The starting design was a 120-residue nanobody (VHH) modelled against a tail protein, of which the sequence below may represent a single domain.

Target: MSNETDNVITLETPIKRGEQLINSVTLMKPNAGTLRGLSLASVANADVDALIKVLPRITSPSLTEQEVGALDLVDMVALAGKVVGFLSPASAQ

Starting design: QVQLQESGGGLVQAGGSLRLSCAASGSTSGILVMGWYRQAPGKQRELVAAILVTGSTFYANSVKGRFTISRDNAANTVYLQMNSLKPEDTAVYYCNVQRRLPSGSFKNYWGQGTQVTVSS

The two are predicted to dock like this:
């Protein structure tokens, strides 16, 4: 099954890395180890500081904290929604 | 399909207030984010405020302290209270809903927009 492509977010403002542009990122579902050193409540509530720490761990290509902190707000909100979605039961649909 | 019904725009003097409403109907399960965007003539559309299903809120720096986003979860309705309005807040305001489909796909729905005009 190819449901992993459903976790791709196309950035409204691509991230520039030298000559390359990052136009999209894939979010990977976090596990407990992914959240080590972070407050689960802060991540689940989409706190910006928590998102800056967790998104580098769950994005492909892996974003830096600096890149996450510089995201256009539209893109940050889109990523935050996905993070919250991973932490919600699928049956809530 | 999610259908969005916006209301509350209009003409107001600088320093005044308006309250925008947007009700979501149809397939409303899986709504993760509800928000307001605006676009002034000749400018790019920008996010004004968003509220996540968790209640967490995000605001553009230009509106912090003046605008408040809130939602009524039972009615799937998002509100934007706009206080201390300035002429630079003049724009078409759009409601946006981001929904997670059962497949895990991410989909955005947009309202038709409501004009807010702030006279000096």
């Amino acid at each position: 099954m190819s449901n992993e492509t459903d976790n791709v977010i196309t950035l409204e403002t691509p991230i520039k890395r030298g000559e390359q542009l990052i136009n999209s990122v894939t979010l990977m579902k976090p596990n407990a180890g992914t959240l080590r050193g972070l407050s689960l409540a802060s991540v689940a509530n989409a706190d910006v500081d928590a998102l800056i720490k967790v998104l580098p761990r769950i994005t492909s290509p892996s974003l830096t904290e600096q890149e996450v902190g510089a995201l256009d707000l539209v893109d940050m909100v889109a990523l935050a929604g996905k993070v919250v979605g991973f932490l919600s039961p699928a049956s809530a649909q | 399909q999610v259908q969005l019904q916006e209301s509350g725009g209009g003409l107001v003097q600088a320093g005044g207030s308006l309250r925008l409403s947007c009700a979501a109907s149809g397939s409303t399960s899986g709504i993760l984010v509800m928000g307001w965007y605006r676009q002034a003539p000749g400018k790019q559309r920008e996010l004004v405020a968003a509220i996540l299903v968790t209640g967490s809120t995000f605001y553009a720096n230009s509106v912090k302290g003046r605008f408040t986003i809130s939602r009524d979860n039972a009615a799937n309705t998002v509100y934007l209270q706009m206080n201390s309005l300035k002429p630079e807040d003049t724009a078409v305001y759009y409601c946006n809903v981001q929904r997670r489909l059962p497949s895990g796909s991410f989909k955005n729905y947009w309202g038709q927009g409501t004009q807010v005009t702030v006279s000096s």

Residues are numbered sequentially along each chain, not by an antibody scheme. All structures were computed, and so was every judgement of whether binding rose, fell or held steady.

The nanobody sat mainly on a helical, largely nonpolar stretch of the target. Framework residue L47 lay against target L73, V74 and V77. In CDR2, A50 met target V77, F58 covered L73 and V77, L52 reached A80 and V84, and T54 also rested on V84. In CDR1, S29 and L32 touched target Q93 and G85, respectively. Hydrogen bonds linked binder S56 to the target backbone at N45 and, in CDR3, R100 to the backbone of target G85 and S105 to target D6.

Each candidate carried substitutions in the binder and was compared with the parent, meaning the best design up to that point.

## Candidate 1

S29->H, L52->I and F58->L together were predicted to be deleterious. In the parent, these positions met target Q93, A80 and V84, and L73 and V77, respectively. The candidate could not be placed reliably, so its contacts were unknown. Losing the broad aromatic ring at 58 may have thinned the hydrophobic packing, but no substitution could be singled out.

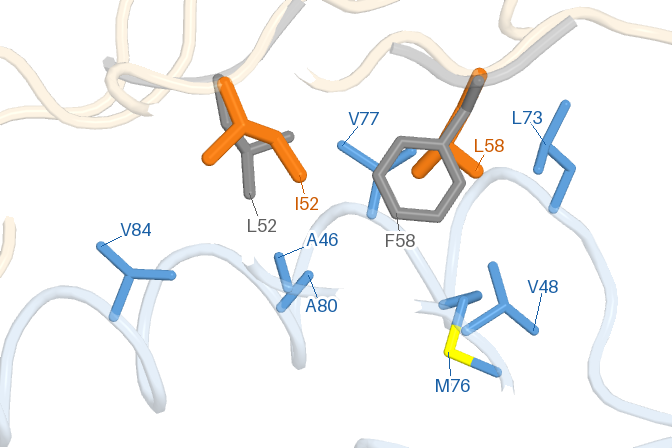
F58->L and L52->I near target L73, V77, A80 and V84, with old side chains in gray, new ones in orange and target residues in blue. Throughout, dashed lines are the polar contacts of just the one model drawn; the description keeps to bonds found in a majority of the models.

## Candidate 2

L32->I with G104->S was predicted to be neutral, and the parent was retained. In CDR1, the β-branched isoleucine exchanged leucine's contact with target G85 for packing on G81 and V84. In CDR3, G104 had grazed target D6 and N7, and serine only brushed N7. The two substitutions could have been individually silent or mutually offsetting.

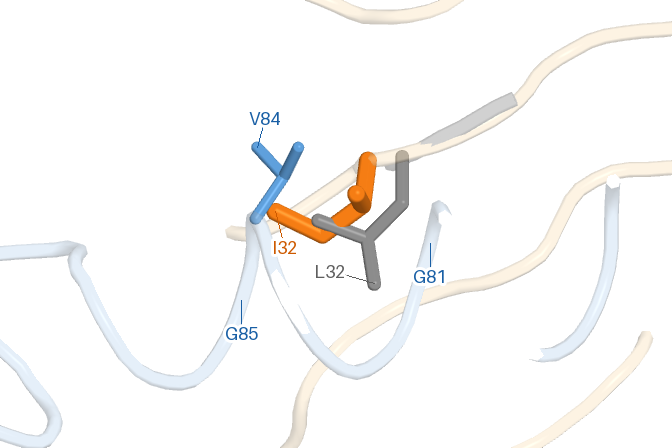
L32->I beside target G81, V84 and G85.

## Candidate 3

The candidate bearing S56->T and F106->W outperformed the parent in silico and replaced it. T56 preserved the hydrogen bond to the backbone of target N45. In CDR3, F106 had only skimmed target D6 and K82, whereas tryptophan packed on G81, K82 and G85. Binder R100 also gained packing on G85, while L32 lost it.

Glycines leave a helix surface open to a large, flat ring, which made the indole a plausible source of the gain, although it was not tested apart from T56.

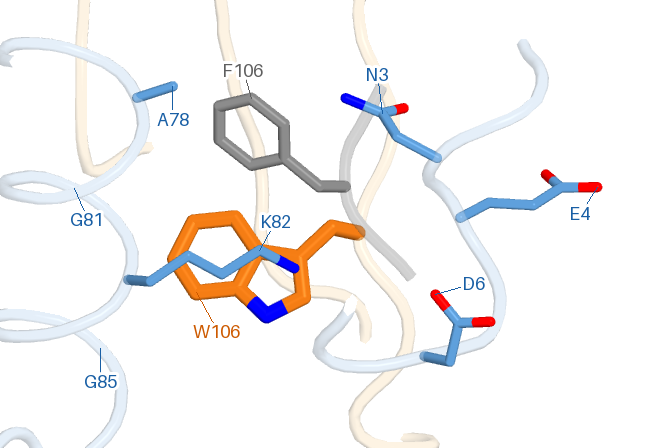
F106->W with target D6, G81, K82 and G85.

## Candidate 4

R100->Q left predicted affinity essentially unchanged and was not adopted. The arginine had packed on target G85 and hydrogen-bonded to the backbone of G85, S88 and P89. Glutamine kept only a glancing contact with G85, while binder S105 gained packing on target D6. The arginine's bonds apparently offered little net benefit, as is common for exposed polar groups that compete with water.

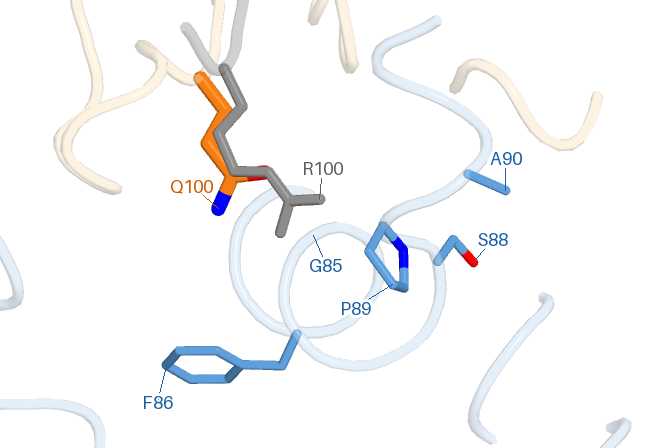
R100->Q near target G85, S88 and P89.

## Candidate 5

The CDR3 charge reversal K107->E was predicted to be neutral, so the parent stood. Lysine had made only fleeting contact with target N3, and glutamate made no persistent contact. Binder R100 lost its hydrogen bond to target G85 without evident cost. Position 107 seemed too peripheral for its charge to matter much.

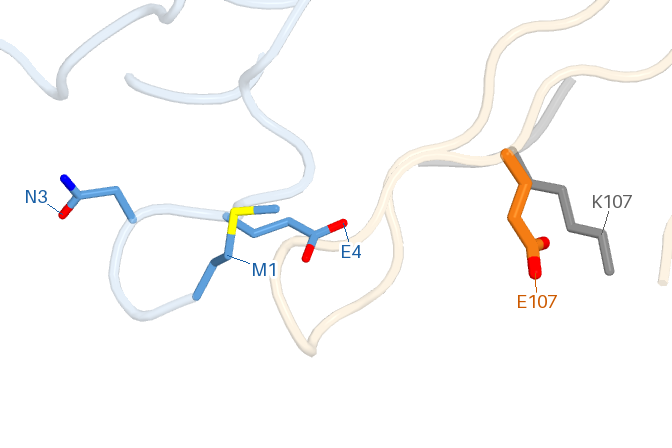
K107->E near target M1, N3 and E4.

## Candidate 6

Predicted affinity was far lower with A50->P and F58->H, and no dependable binding mode emerged. Both CDR2 residues had rested on target V77, with F58 also covering L73, M76 and A80. Histidine is more polar than this patch would be expected to favor, and proline removes a backbone amide hydrogen and can distort a β-strand. Either could have been responsible.

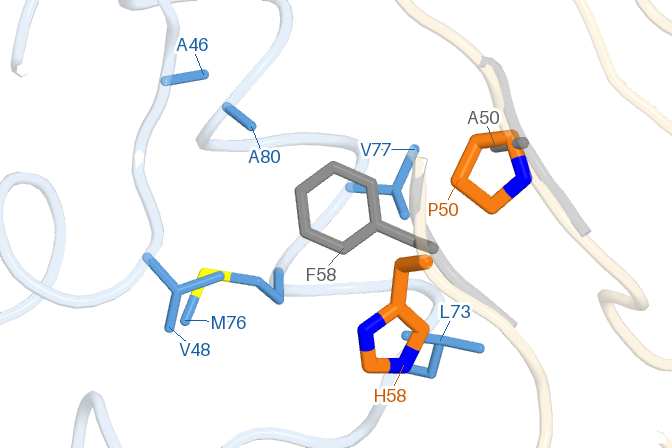
F58->H and A50->P, laid onto the parent's pose, with target L73, M76, V77 and A80.

## Candidate 7

S29->Y with L52->W underperformed severely in silico. S29 had no lasting target contact in this parent, while L52 sat against target A80. The candidate's placement was uncertain, but an indole may have been too bulky for the space against the helix. A contribution from the tyrosine could not be excluded.

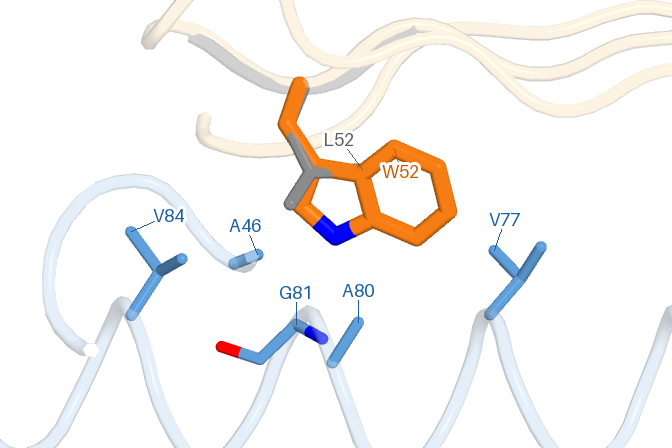
L52->W, superimposed on the parent's pose, with target V77, A80, G81 and V84.

## Candidate 8

Combining L52->I, R100->K and K107->E made no appreciable difference in silico, and none was carried forward. Isoleucine packed on target V84 instead of A80, while binder T54 lost its V84 contact. K100 lacked the arginine's backbone bonds and just grazed target G85, and E107 stayed clear of the target. Position 52 thus seemed to accept another aliphatic residue of the same size, making I52 alone an unlikely explanation for candidate 1.

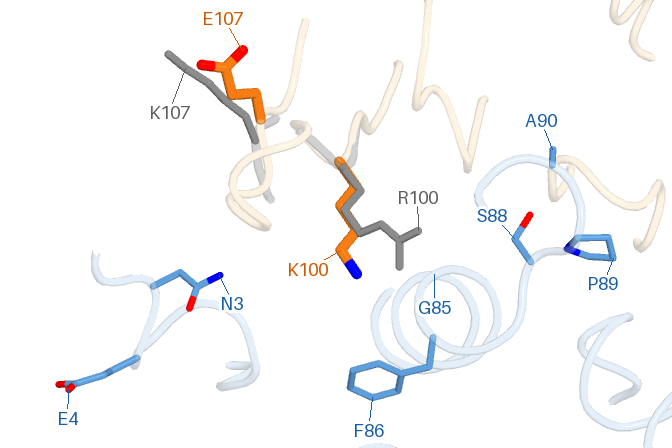
R100->K and K107->E with target N3, E4, G85, S88 and P89.

## Candidate 9

V53->I, T56->Y and R100->H were jointly predicted to be strongly deleterious, and the complex was poorly defined. In the parent, V53 lay at the fringe of target V84, T56 bonded to the N45 backbone, and R100 engaged G85, S88 and P89. Because the arginine had already proved replaceable, suspicion fell more on tyrosine, which could hardly reproduce threonine's short-range hydrogen bond. This remained an inference.

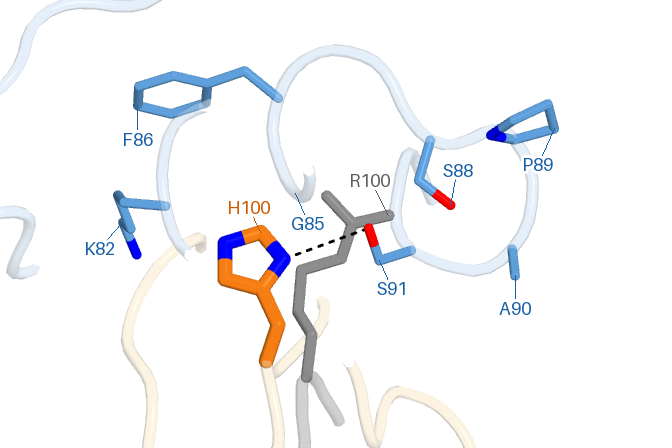
R100->H near target G85, S88 and P89.

## Candidate 10

With F58->I, R100->Y and K107->Q, predicted affinity dropped sharply and no reliable pose was found. K107 had been marginal and R100 had tolerated other residues, though a tyrosine there might have fitted poorly. The likelier cause was position 58, where isoleucine, despite being hydrophobic, would cover less of target L73, M76, V77 and A80 than phenylalanine did.

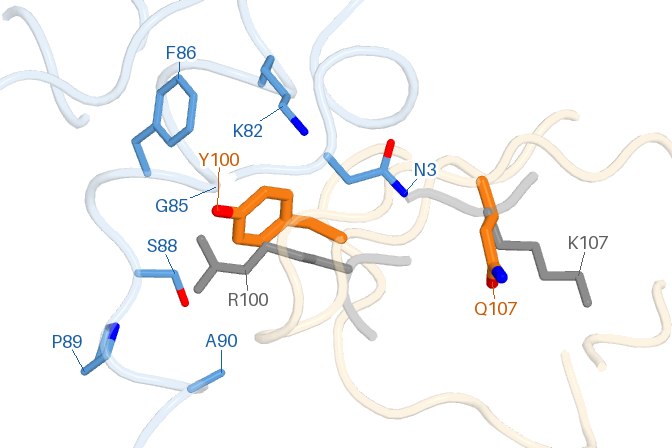
R100->Y and K107->Q with target N3, G85, S88 and P89.

## Candidate 11

The pair T56->I and R100->G fell far below the parent in silico and gave no trustworthy placement. Isoleucine retained threonine's branching but lacked a hydroxyl to offer the backbone of target N45. Glycine removed the side chain that had reached target G85, S88 and P89, and may also have loosened CDR3. The two effects were not separable.

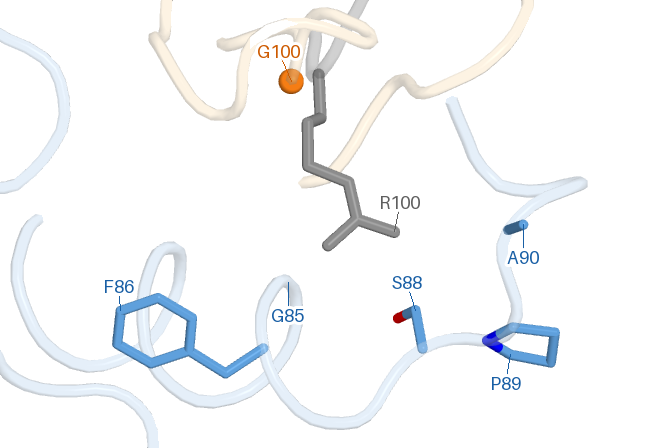
R100->G beside target G85, S88 and P89.

## Candidate 12

N108->V was predicted to be neutral and was not kept. This CDR3 asparagine had only brushed target N3, and valine formed no stable contact. Added hydrophobicity apparently brought nothing where there was no surface to bury it against.

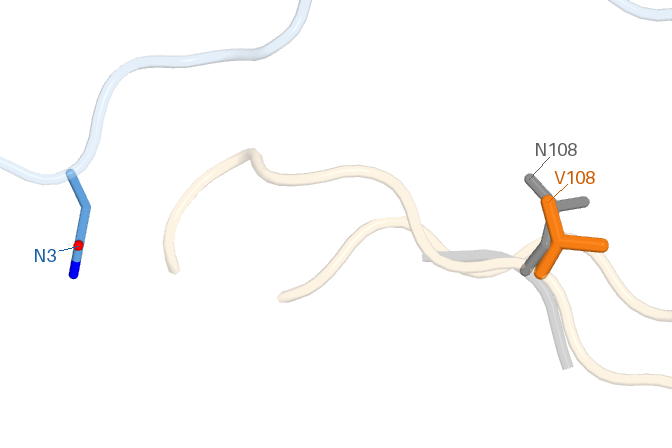
N108->V near target N3.

## Candidate 13

L52->R, F58->P and R100->L gave much lower predicted affinity, with the binding mode unresolved. Arginine introduced a charge where leucine had met nonpolar target A80, and proline removed the ring spanning target L73, M76, V77 and A80. Leucine at 100 could not form the arginine's side-chain hydrogen bonds. The CDR2 substitutions were the more probable liabilities, though neither was isolated.

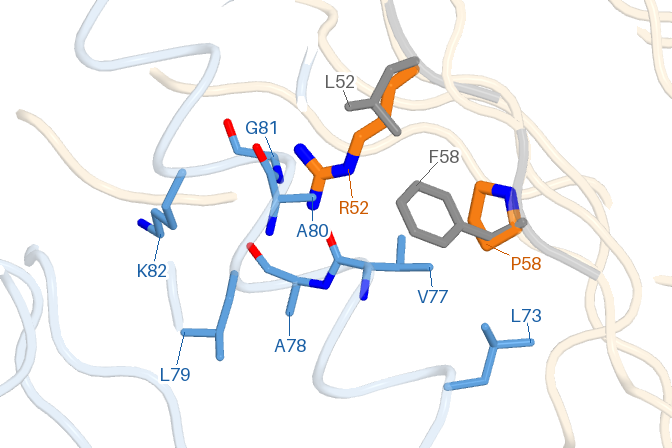
L52->R and F58->P, laid onto the parent's pose, with target L73, V77, A80 and G81.

## Candidate 14

T56->F combined with W106->E was predicted to be highly deleterious. No convincing pose remained to inspect. Phenylalanine had no hydroxyl for the backbone of target N45, and glutamate could not supply the flat surface that tryptophan had laid over target G81, K82 and G85. It may also have been repelled by nearby target E4 and D6.

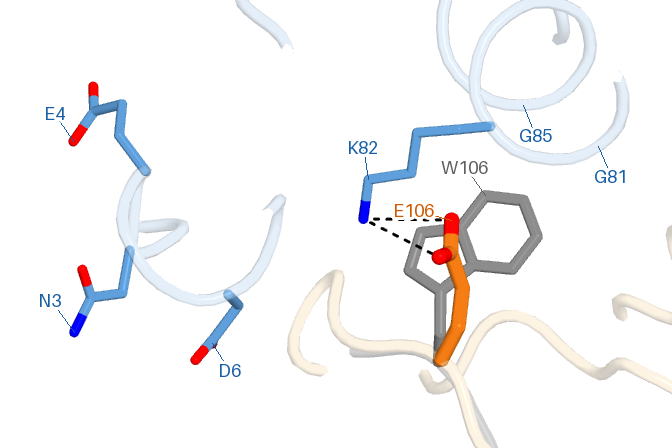
W106->E with target E4, D6, G81, K82 and G85.

## Candidate 15

The candidate carrying T54->N and W106->N underperformed the parent in silico. T54 had hydrogen-bonded to the backbone of target N45 and packed on N45 and V84. Asparagine bonded to the A44 backbone instead and kept the N45 packing, but no longer reached V84. N106 retained target K82 while losing G81 and G85. Both substitutions gave up nonpolar contact, which probably explained the decline.

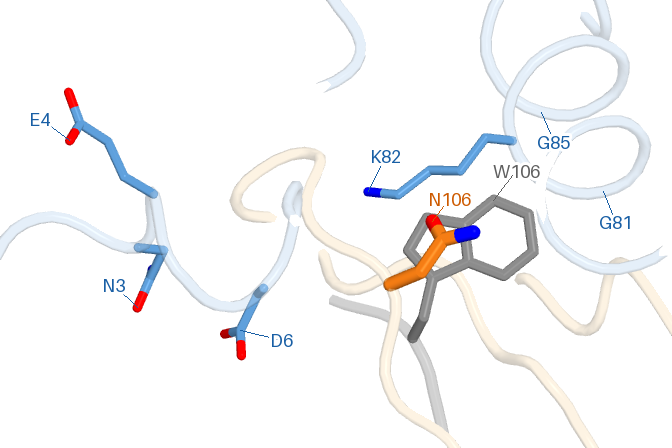
W106->N with target G81, K82 and G85.

## Candidate 16

A large loss of predicted affinity followed T54->G and T56->D, and the candidate could not be positioned with confidence. Both threonines had bonded to the backbone of target N45, and T54 had also packed on N45 and V84. Glycine removed one side chain outright, while aspartate, probably ionized, could not stand in for a hydroxyl donor and brought negative charge near target D47. Either may have released this end of CDR2.

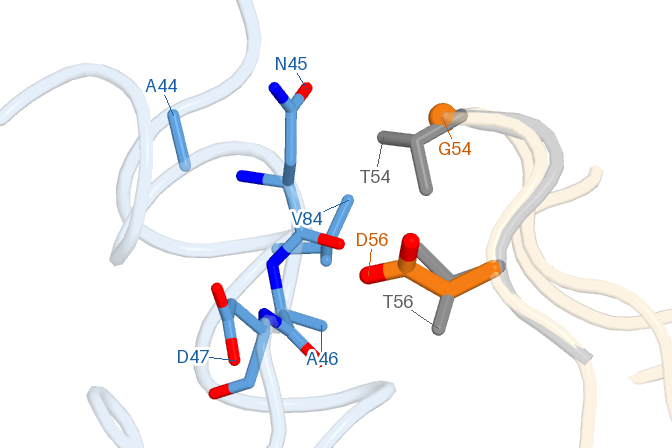
T56->D and T54->G, superimposed on the parent's pose, with target N45, D47 and V84.

## Candidate 17

L32->I on its own was predicted to be beneficial, and this candidate became the parent. Leucine had only skimmed target G81 and G85, whereas isoleucine packed on G81 and V84. The same substitution had brought no gain in candidate 2, where it accompanied G104->S and replaced a leucine that still packed on G85. Here it may have paid off by restoring a CDR1 contact that had lapsed in candidate 3.

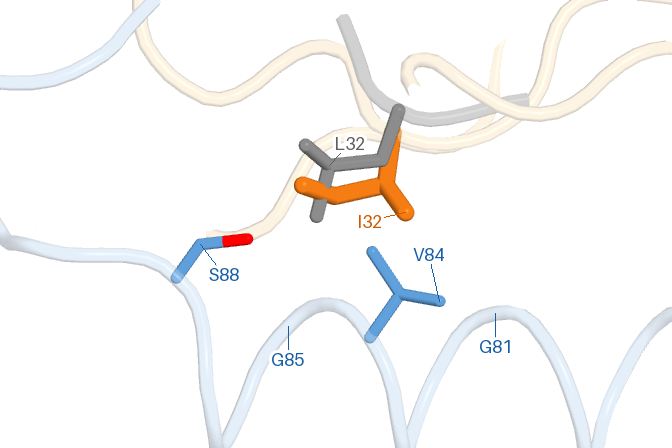
L32->I with target G81, V84, G85 and S88.

## Candidate 18

Q98->D, R100->Q and K107->E together raised predicted affinity, and all three were carried forward. Q98 had grazed target A78, while aspartate made no sustained contact. In this parent R100 only packed on target G85, as did the glutamine, and neither residue at 107 engaged the target. The contacts therefore did not explain the gain. CDR3 became more negative, which might have suited target K82, but R100->Q and K107->E had each been neutral in the earlier parent, and Q98->D was never tested alone.

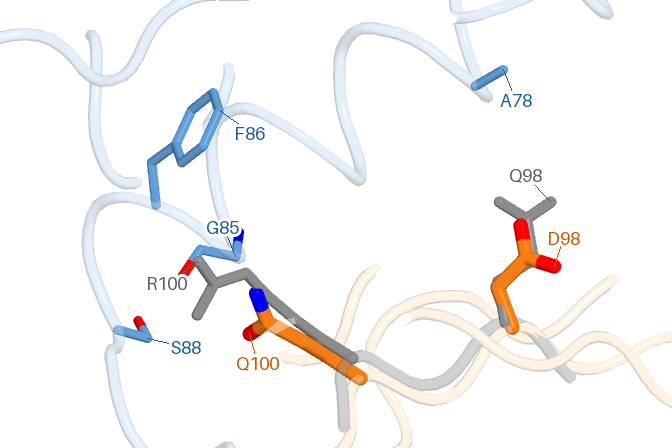
R100->Q and Q98->D with target A78, G85 and S88.

## Candidate 19

The single substitution L52->F was predicted to be strongly deleterious and was discarded. Leucine had packed on target A80, whereas phenylalanine contacted A46, V77, A80, G81 and V84. Binder T56 and F58 gained packing on target N45 and A46, respectively, but T54 lost V84 and F58 lost A80. The ring appeared to wedge into a tight space and displace its neighbors, so wider contact did not mean a better fit. This agreed with the tolerance of isoleucine here and the poor showing of candidates containing tryptophan or arginine.

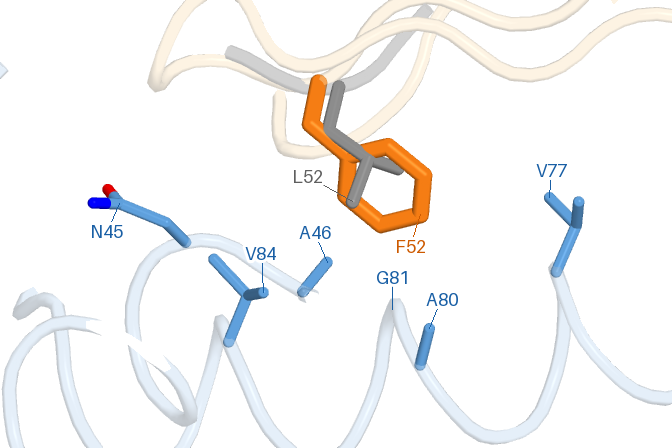
L52->F among target A46, V77, A80, G81 and V84.

## Final design and target preferences

The best design overall was candidate 18, which carried L32->I, S56->T, Q98->D, R100->Q, F106->W and K107->E. It far outperformed the starting design in silico, although its interface was predicted with only moderate confidence.

Final design: QVQLQESGGGLVQAGGSLRLSCAASGSTSGIIVMGWYRQAPGKQRELVAAILVTGTTFYANSVKGRFTISRDNAANTVYLQMNSLKPEDTAVYYCNVDRQLPSGSWENYWGQGTQVTVSS

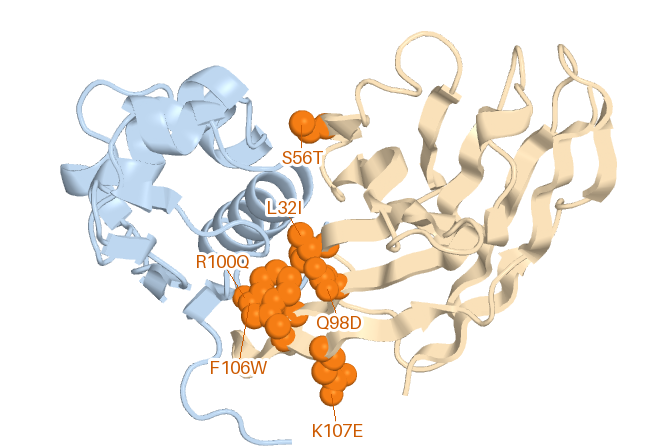
The final complex, with the target in pale blue, the binder in pale orange and side chains that differ from the start as orange spheres.

The predictions favored close nonpolar coverage of the target helix from L73 to G85. Binder L47 and A50 met its V77 end, and an aromatic F58 spanned target L73, M76, V77 and A80. Every candidate that replaced F58 fared worse, though always alongside other substitutions. Binder position 52 suited a leucine-sized aliphatic residue. Further along, the favored residues were a branched I32 on target G81 and V84 and a large, flat W106 over G81, K82 and G85.

At the margins, the predictions favored small hydroxyl-bearing residues: T54 against target N45 and V84, serine or threonine at 56 for the N45 backbone, and S105 bonded to target D6. Binder position 100 accepted arginine, lysine or glutamine, and 107 and 108 were permissive. A less positive CDR3 featured in the best design, for reasons that remained unclear.

The clearest feature to avoid was aromatic bulk at binder position 52. Evidence from combined substitutions also argued against losing the hydroxyl at 56, placing smaller polar residues at 106, and introducing charge or proline where CDR2 met the nonpolar helix.